A binder for this site on the antitermination factor NusG from Turneriella parva must fit a chemically mixed surface, where aliphatic and aromatic side chains lie among acidic and basic ones across helices, strands and loops. The problem is to cover the nonpolar parts while leaving charges and backbone groups with suitable partners. All structures and binding effects described here come from computation, and none is an experimental observation.

Target sequence: MATLAWYAVYTRPRSEKKLAEGLQKLGIEHYLPLLRTRKKWSDRYKWVEEPVFASYLFVHIEFEHDALRVLKLPQAVYFVSTEGAPTVIEAGALELLRLAVDNYAESLVIRDTSALAAGETVRIKDGPFAGKEAVIERIQGKTLVVVAFPALNKSVQVEVAVGQICKS

Starting nanobody sequence: EVQLVESGGGLVQTGDSLRLSCAASGSLSSSYSMAWFRQAPGKQRELVARVNSLGITYYADFAKVRFTISRDTAKQTVYLQMSSLRPEDTAVYYCAVYSDFREYWGQGTQVTVSS

A model of the two together, with the target as the first chain:
């Protein structure tokens, strides 16, 4: 069945934006999460946007028909796979990631881990995540929304206000 | 909240043309894509055509010659022009919209092609 799904593509080093440009020209929907950072450059500061996950971006494709079109781009190395099959990335996880990047950049922490998020799944009542179900972890008095990407050995966490959580 | 309404289906004869429409209500991102799928009785749903936010299209092999997908961004509407219809095109045709990592589906519109 021809169904579009999200996959992760591993890119050549520092080629994520170029791959995104190539995907755009092919008309392939994609997501490259970026964070704005200030880099010190000689005697001044410069704002740059850098990938949240170095050497990864996500594509929305029908794998059997589109995978070779993606891999023909020079910057694409391989599709992230689990047990020999390309790994489907949950669209809900990508939605939470975009919300985290767009609204919580200053508290966003990226962790190297293959573990699934271990906390409680709750529906969030208020704030940028309102209406979404997300995993919440409480650590050292902080309440964190955690989004896991085990196939990339990454997770992302951001701090949220306790009052934004709805008990299920 | 996005809702999709398909229209334009019906009963036609072999060789006829038919134009399907699908209008999306609600807010979509500036960069959404749209597709047509179909499902014949006893068969799996299959892609007919898709069009991205740049107007770039993709067609299934059976659709390449006889079907044309197009979109009207201002109306948030996608069309499927079907020509030279055959009995094997008989199916429920579904509209899909992809926006902000979400997919939305219409209820479907029946197309029946008699011999």

Residues are numbered sequentially along each chain, without an antibody numbering scheme. Each trial is compared with the template, the best design up to that point.

In the starting model, the binder's CDR2 loop lies against target L4, Q24, G27, H65 and D66. Its CDR3 loop also reaches target L4, along with W6, Y31, H60 and the helix carrying A91, L94, E95 and R98.

## Trial 1: Y98->R

The CDR3 change Y98->R is predicted to be severely damaging. In the template, the tyrosine ring rests against target L4 and H60. The variant cannot be placed reliably on the target, so its contacts are unknown. A flexible, charged arginine is plausibly a poor substitute for a broad ring beside leucine and histidine.

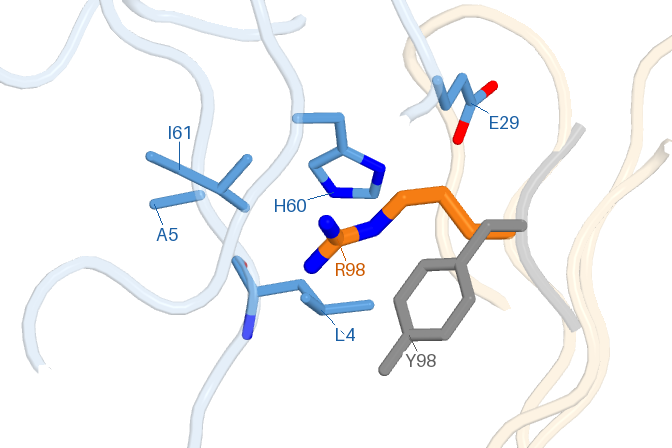
Y98->R laid onto the template's pose near target L4, E29 and H60, with the old side chain gray, the new one orange and target residues blue. These views use one predicted model apiece and draw its polar contacts as dashes; the description keeps to bonds found in a majority of the models.

## Trial 2: F101->V

Making the change F101->V in CDR3 is expected to reduce affinity sharply. The phenylalanine sits in a pocket formed by target W6, Y31, A91, L94, E95 and R98. No dependable binding geometry emerges with valine. Although it is hydrophobic, its short, branched side chain probably leaves much of the pocket empty.

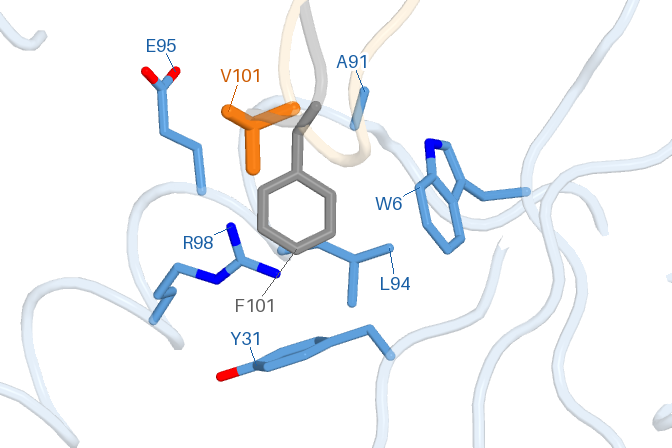
F101->V laid onto the template's pose, with target W6, Y31, A91, L94, E95 and R98.

## Trial 3: R102->Y

For R102->Y, also in CDR3, the prediction is heavy damage. The arginine forms a salt bridge with target E95, although it also lies near the like charge of target K132. Tyrosine removes both charge interactions, and the modelled complex becomes uncertain. The attraction to E95 appears to be worth more than any relief from K132.

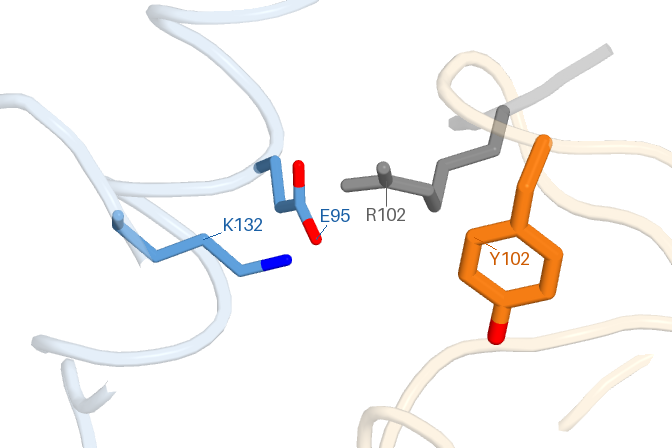
R102->Y with target E95 and K132.

## Trial 4: F101->Y

F101->Y is predicted to be highly damaging. The change keeps the ring that fills the pocket by target W6, Y31 and L94 and adds only a hydroxyl, yet the variant has no well-defined pose. The pocket may lack either room for that group or a hydrogen-bond partner to repay its removal from water.

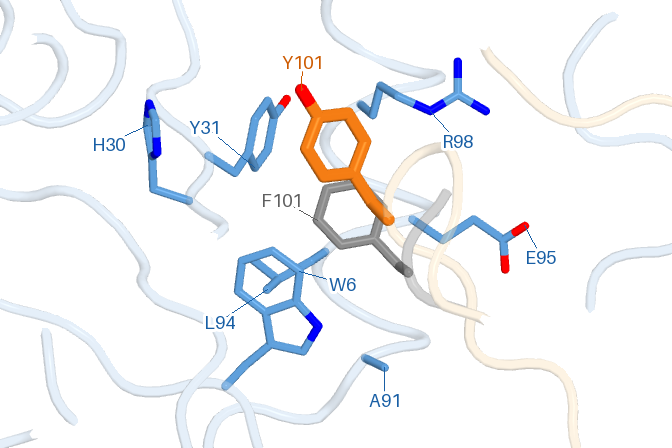
F101->Y with target W6, H30, Y31, A91, L94, E95 and R98.

## Trial 5: D100->H

A large reduction in affinity is expected from D100->H. This CDR3 aspartate pairs with target R98, one of the residues lining the pocket for binder F101. Histidine is bulkier and offers no negative charge, and the variant's placement is unreliable. Loss of the salt bridge is a likely contributor.

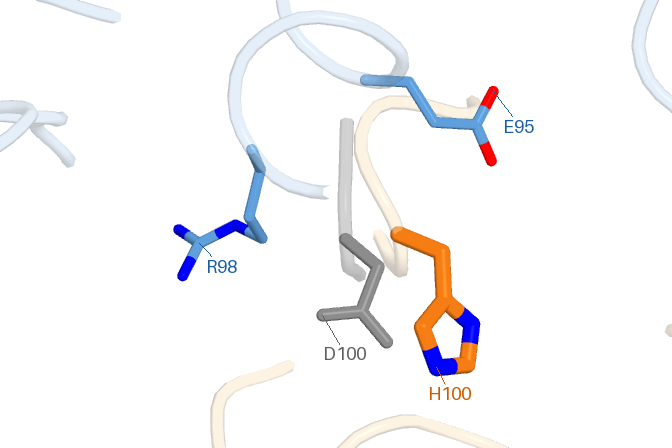
D100->H with target E95 and R98.

## Trial 6: F101->D

The change F101->D is predicted to be very damaging. It replaces the ring against target W6, Y31 and L94 with a small carboxylate, and no credible complex results. Target R98 might seem a suitable partner, but the charge would face largely nonpolar surroundings with target E95 nearby, which probably outweighs any attraction.

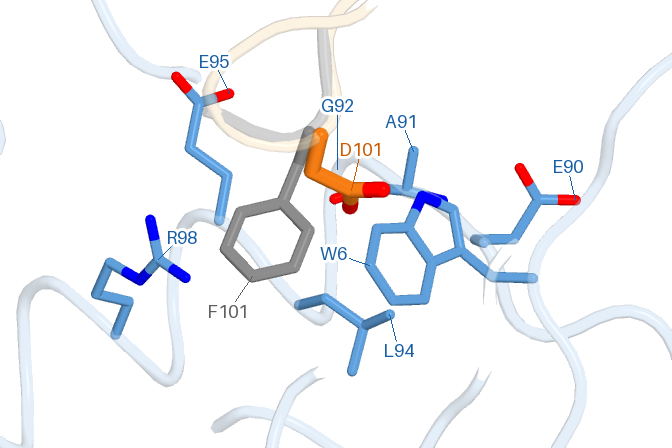
F101->D laid onto the template's pose, with target W6, E90, A91, G92, L94, E95 and R98.

## Trial 7: S31->G

In CDR1, S31->G is predicted to be tolerated, with no clear gain or loss. The serine only grazes target E29, and glycine makes no persistent contact. The serine side chain therefore seems to contribute little in this pose. The template keeps S31.

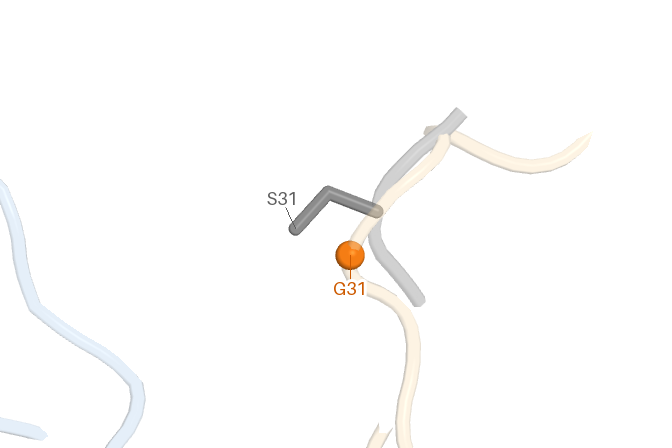
S31->G, with no target residue close enough to be drawn.

## Trial 8: D100->L

D100->L is expected to reduce affinity. Leucine cannot reproduce the aspartate's salt bridge with target R98, and the model gives no trustworthy arrangement of the two proteins. The predicted penalty is smaller than with histidine, for reasons the contacts do not reveal. Both results suggest that this position benefits from a negative charge.

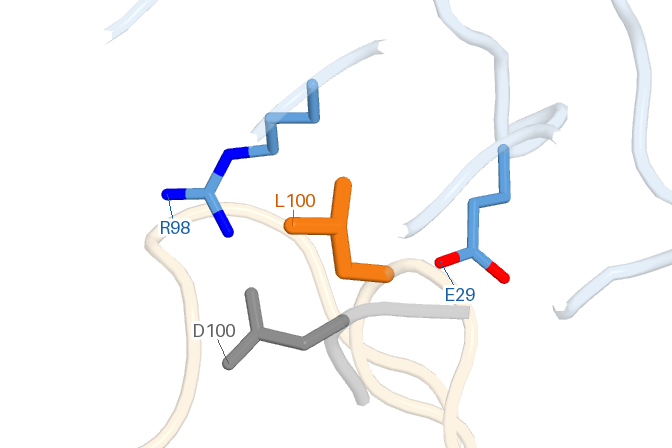
D100->L with target E29 and R98.

## Trial 9: F101->L

With F101->L, affinity is expected to fall steeply. Leucine is closer to phenylalanine in size than valine is, but it too yields no settled pose. The pocket around target W6 and Y31 seems to need the reach and flat face of a ring as well as hydrophobicity.

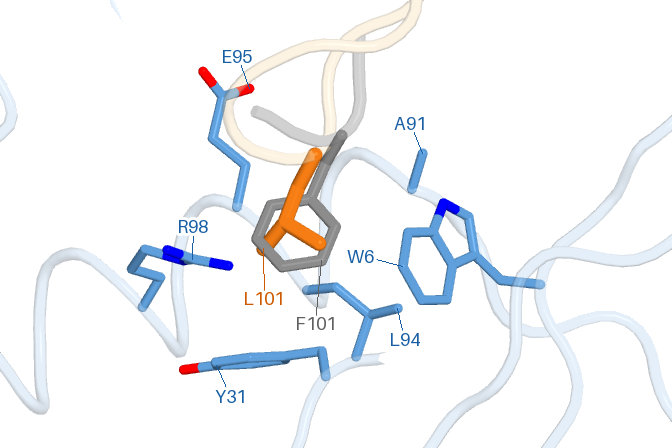
F101->L with target W6, Y31, A91, L94, E95 and R98.

## Trial 10: Y58->Q

The CDR2 change Y58->Q is predicted to be tolerated and leaves the design about level with the template. Tyrosine lies against target H65, whereas glutamine donates a hydrogen bond to neighbouring D66. One interaction apparently compensates for the other on this polar patch. The change is not carried forward.

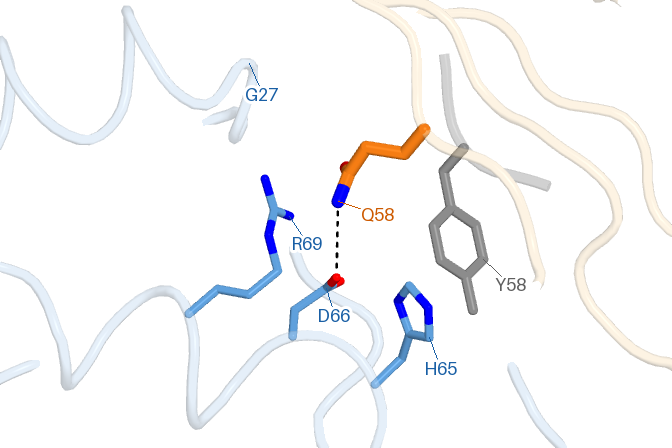
Y58->Q with target G27, H65, D66 and R69.

## Trial 11: Y98->W

Y98->W is predicted to be tolerated, with essentially no effect on affinity. Tryptophan covers target L4 and H60 just as tyrosine does, and its larger ring system finds no additional partner. Set beside the arginine result, this suggests that an aromatic face matters more than the particular ring. Y98 stays in the template.

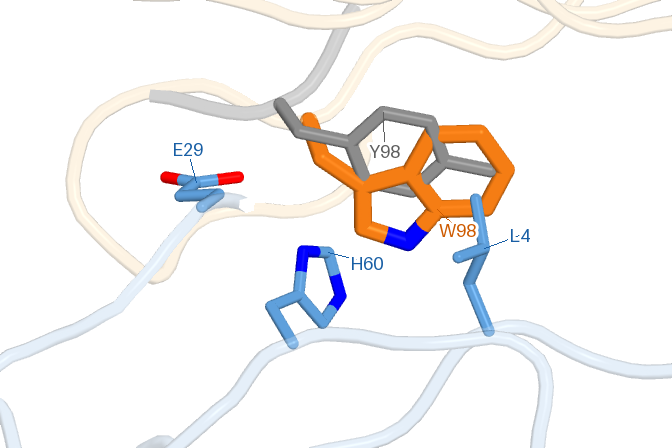
Y98->W with target L4, E29 and H60.

## Trial 12: L54->V

In CDR2, L54->V is predicted to be advantageous. Leucine contacts target Q24, while the shorter valine sits against L26 and G27, where the helix gives way to a loop. Binder N52 also gains a hydrogen bond to the backbone of target L26, alongside its bond to G27. The smaller side chain may let CDR2 settle more closely against this turn. The variant becomes the template.

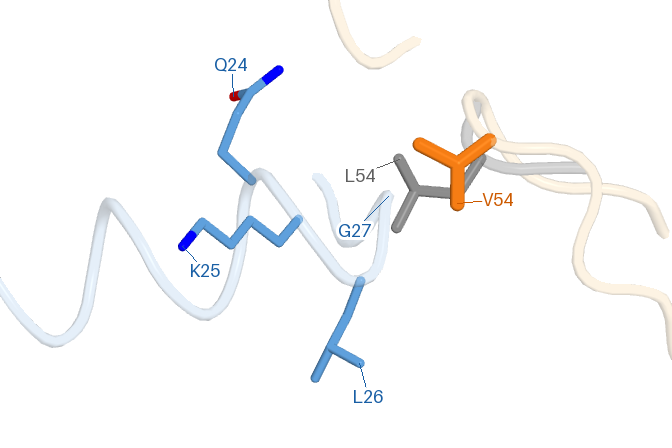
L54->V, with the old binder laid onto the new pose beside target Q24, K25, L26 and G27.

## Trial 13: N52->T

The change N52->T in CDR2 is expected to reduce affinity. The asparagine hydrogen-bonds to the backbone of target L26 and G27. Threonine still touches G27 but makes neither bond, probably because its hydroxyl has less reach than the amide.

The pose shifts, so that binder V54 leaves target G27 and the backbone of binder D100 loses a hydrogen bond to target E29. Binder Y58 gains bonds to target R69 and the L26 backbone, but these apparently do not compensate.

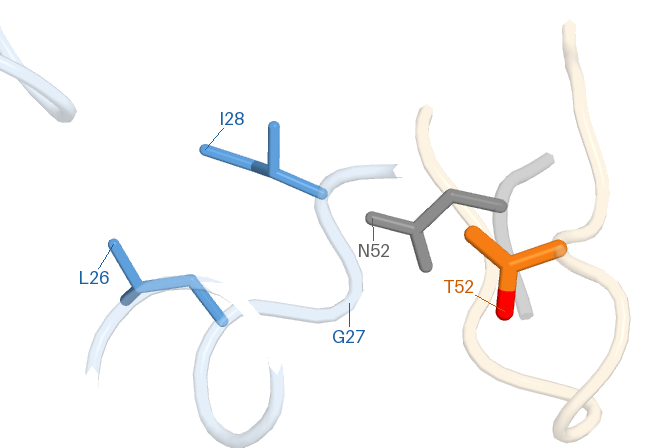
N52->T with target L26, G27 and I28.

## Trial 14: R102->S

R102->S is predicted to be damaging. The short serine makes no lasting contact with the target, giving up the salt bridge to E95 along with the proximity to K132. Both a small and a large neutral replacement thus fare worse than arginine, which points to the charge pair as the useful feature.

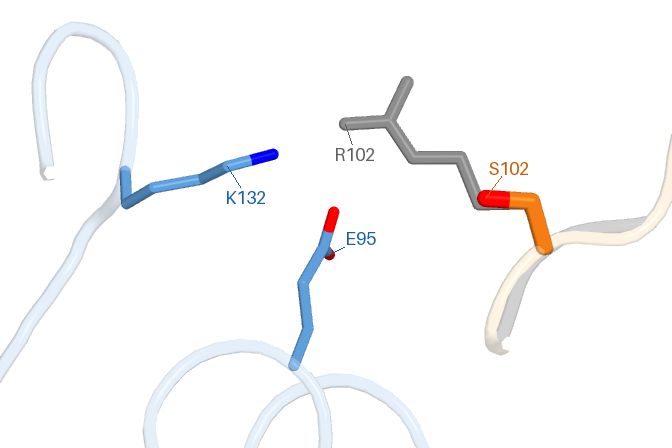
R102->S with target E95 and K132.

## Trial 15: S31->R

Affinity is expected to decline with S31->R. In the current template, the serine rests against target E29. Arginine could in principle pair with that glutamate, but it only brushes Q24, E29 and H30. The binder moves, losing the hydrogen bonds from its N52 to the target L26 backbone and from its D100 backbone to target E29. The long, charged side chain seems to disturb the fit without securing a partner.

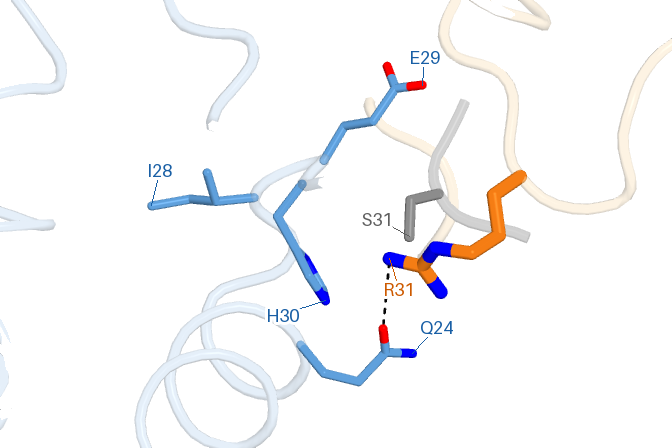
S31->R with target Q24, I28, E29 and H30.

## Trial 16: F101->L

Applied to the template containing V54, F101->L is predicted to be strongly damaging. This time the contacts can be read: leucine retains target W6, Y31, L94 and R98 but loses A91 and E95. The salt bridge between binder D100 and target R98 also disappears. The phenyl ring therefore appears both to fill the pocket and to help position the neighbouring charge pair.

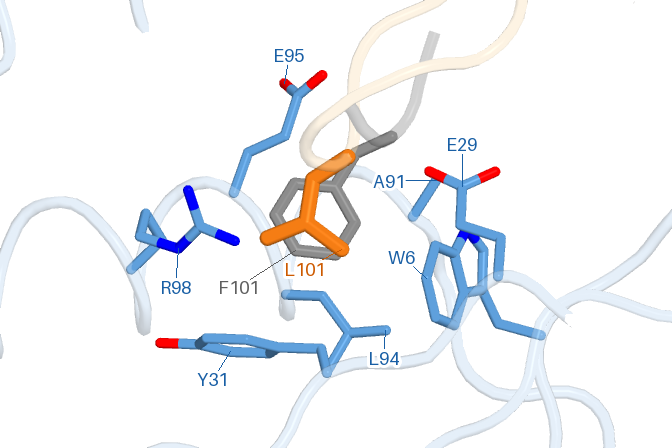
F101->L with target W6, E29, Y31, A91, L94, E95 and R98.

## Trial 17: S31->L

S31->L is expected to enhance affinity. Serine contacts only target E29, whereas leucine extends across Q24, G27 and E29. Polar residues still present nonpolar carbon atoms, and glycine leaves its backbone exposed, so a medium-sized hydrophobic side chain can plausibly cover this surface where arginine fits poorly. L31 joins V54 in the template.

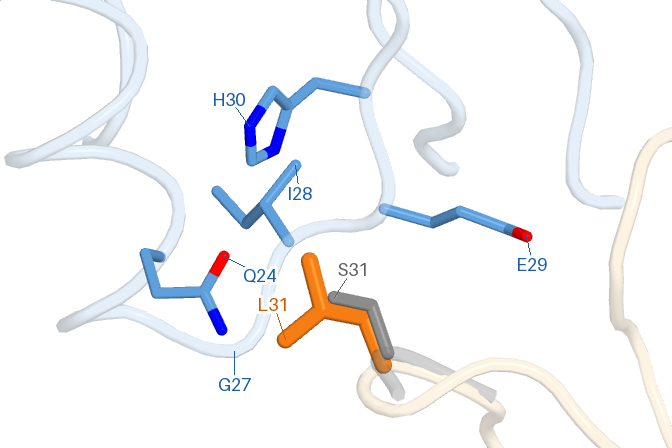
S31->L with target Q24, G27, I28, E29 and H30.

## Trial 18: N52->T

On the template containing L31 and V54, N52->T is predicted to be damaging. The asparagine here bonds to the target L26 backbone and lies against G27. Threonine loses the bond and makes only marginal contact with G27, while binder V54 separates from target L26.

Binder R50 gains a salt bridge with target E62, and binder Y58 gains hydrogen bonds to target D66 and R69. As in trial 13, new polar contacts elsewhere do not seem to replace the hold on the target backbone.

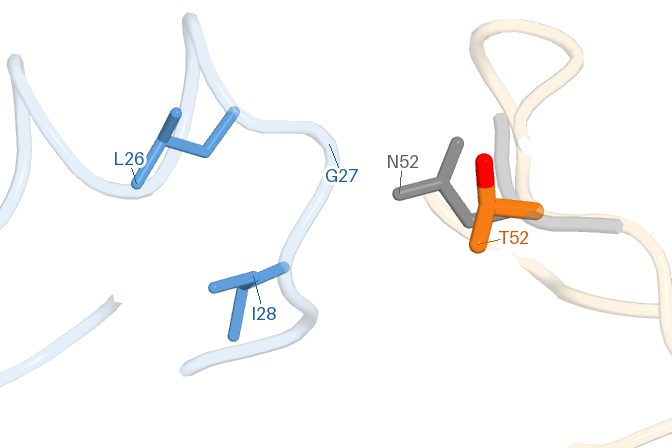
N52->T with target L26, G27 and I28.

## The resulting design

The best design overall carries S31->L and L54->V. It is predicted to be a large improvement on the starting nanobody, although confidence in its modelled interface is only moderate.

Final sequence: EVQLVESGGGLVQTGDSLRLSCAASGSLSSLYSMAWFRQAPGKQRELVARVNSVGITYYADFAKVRFTISRDTAKQTVYLQMSSLRPEDTAVYYCAVYSDFREYWGQGTQVTVSS

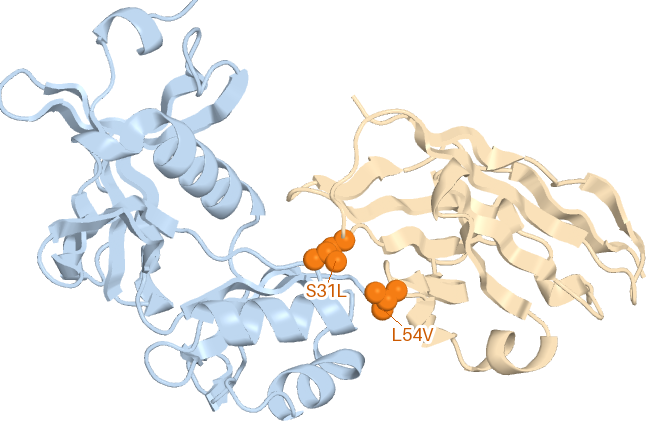
The final complex, with the target pale blue, the binder pale orange and the side chains that differ from the start shown as orange spheres.

## What the target asks of a binder

The predictions favor an interface anchored by CDR3. Binder position 101 needs phenylalanine in the pocket by target W6, Y31 and L94, since smaller, charged and hydroxylated replacements all fare much worse. On either side, D100 and R102 complement target R98 and E95, and are favored even though like charges on target E29 and K132 lie nearby. Position 98 suits tyrosine or tryptophan over target L4 and H60.

Along target Q24 to E29, the predictions favor close shape matching: leucine at binder position 31, the compact valine at 54, and asparagine at 52 to bond with the exposed backbone. Position 58 is more permissive, accepting tyrosine or glutamine. The changes to avoid are arginine at 31 or 98, threonine at 52, loss of the charges at 100 and 102, and even conservative replacement of F101.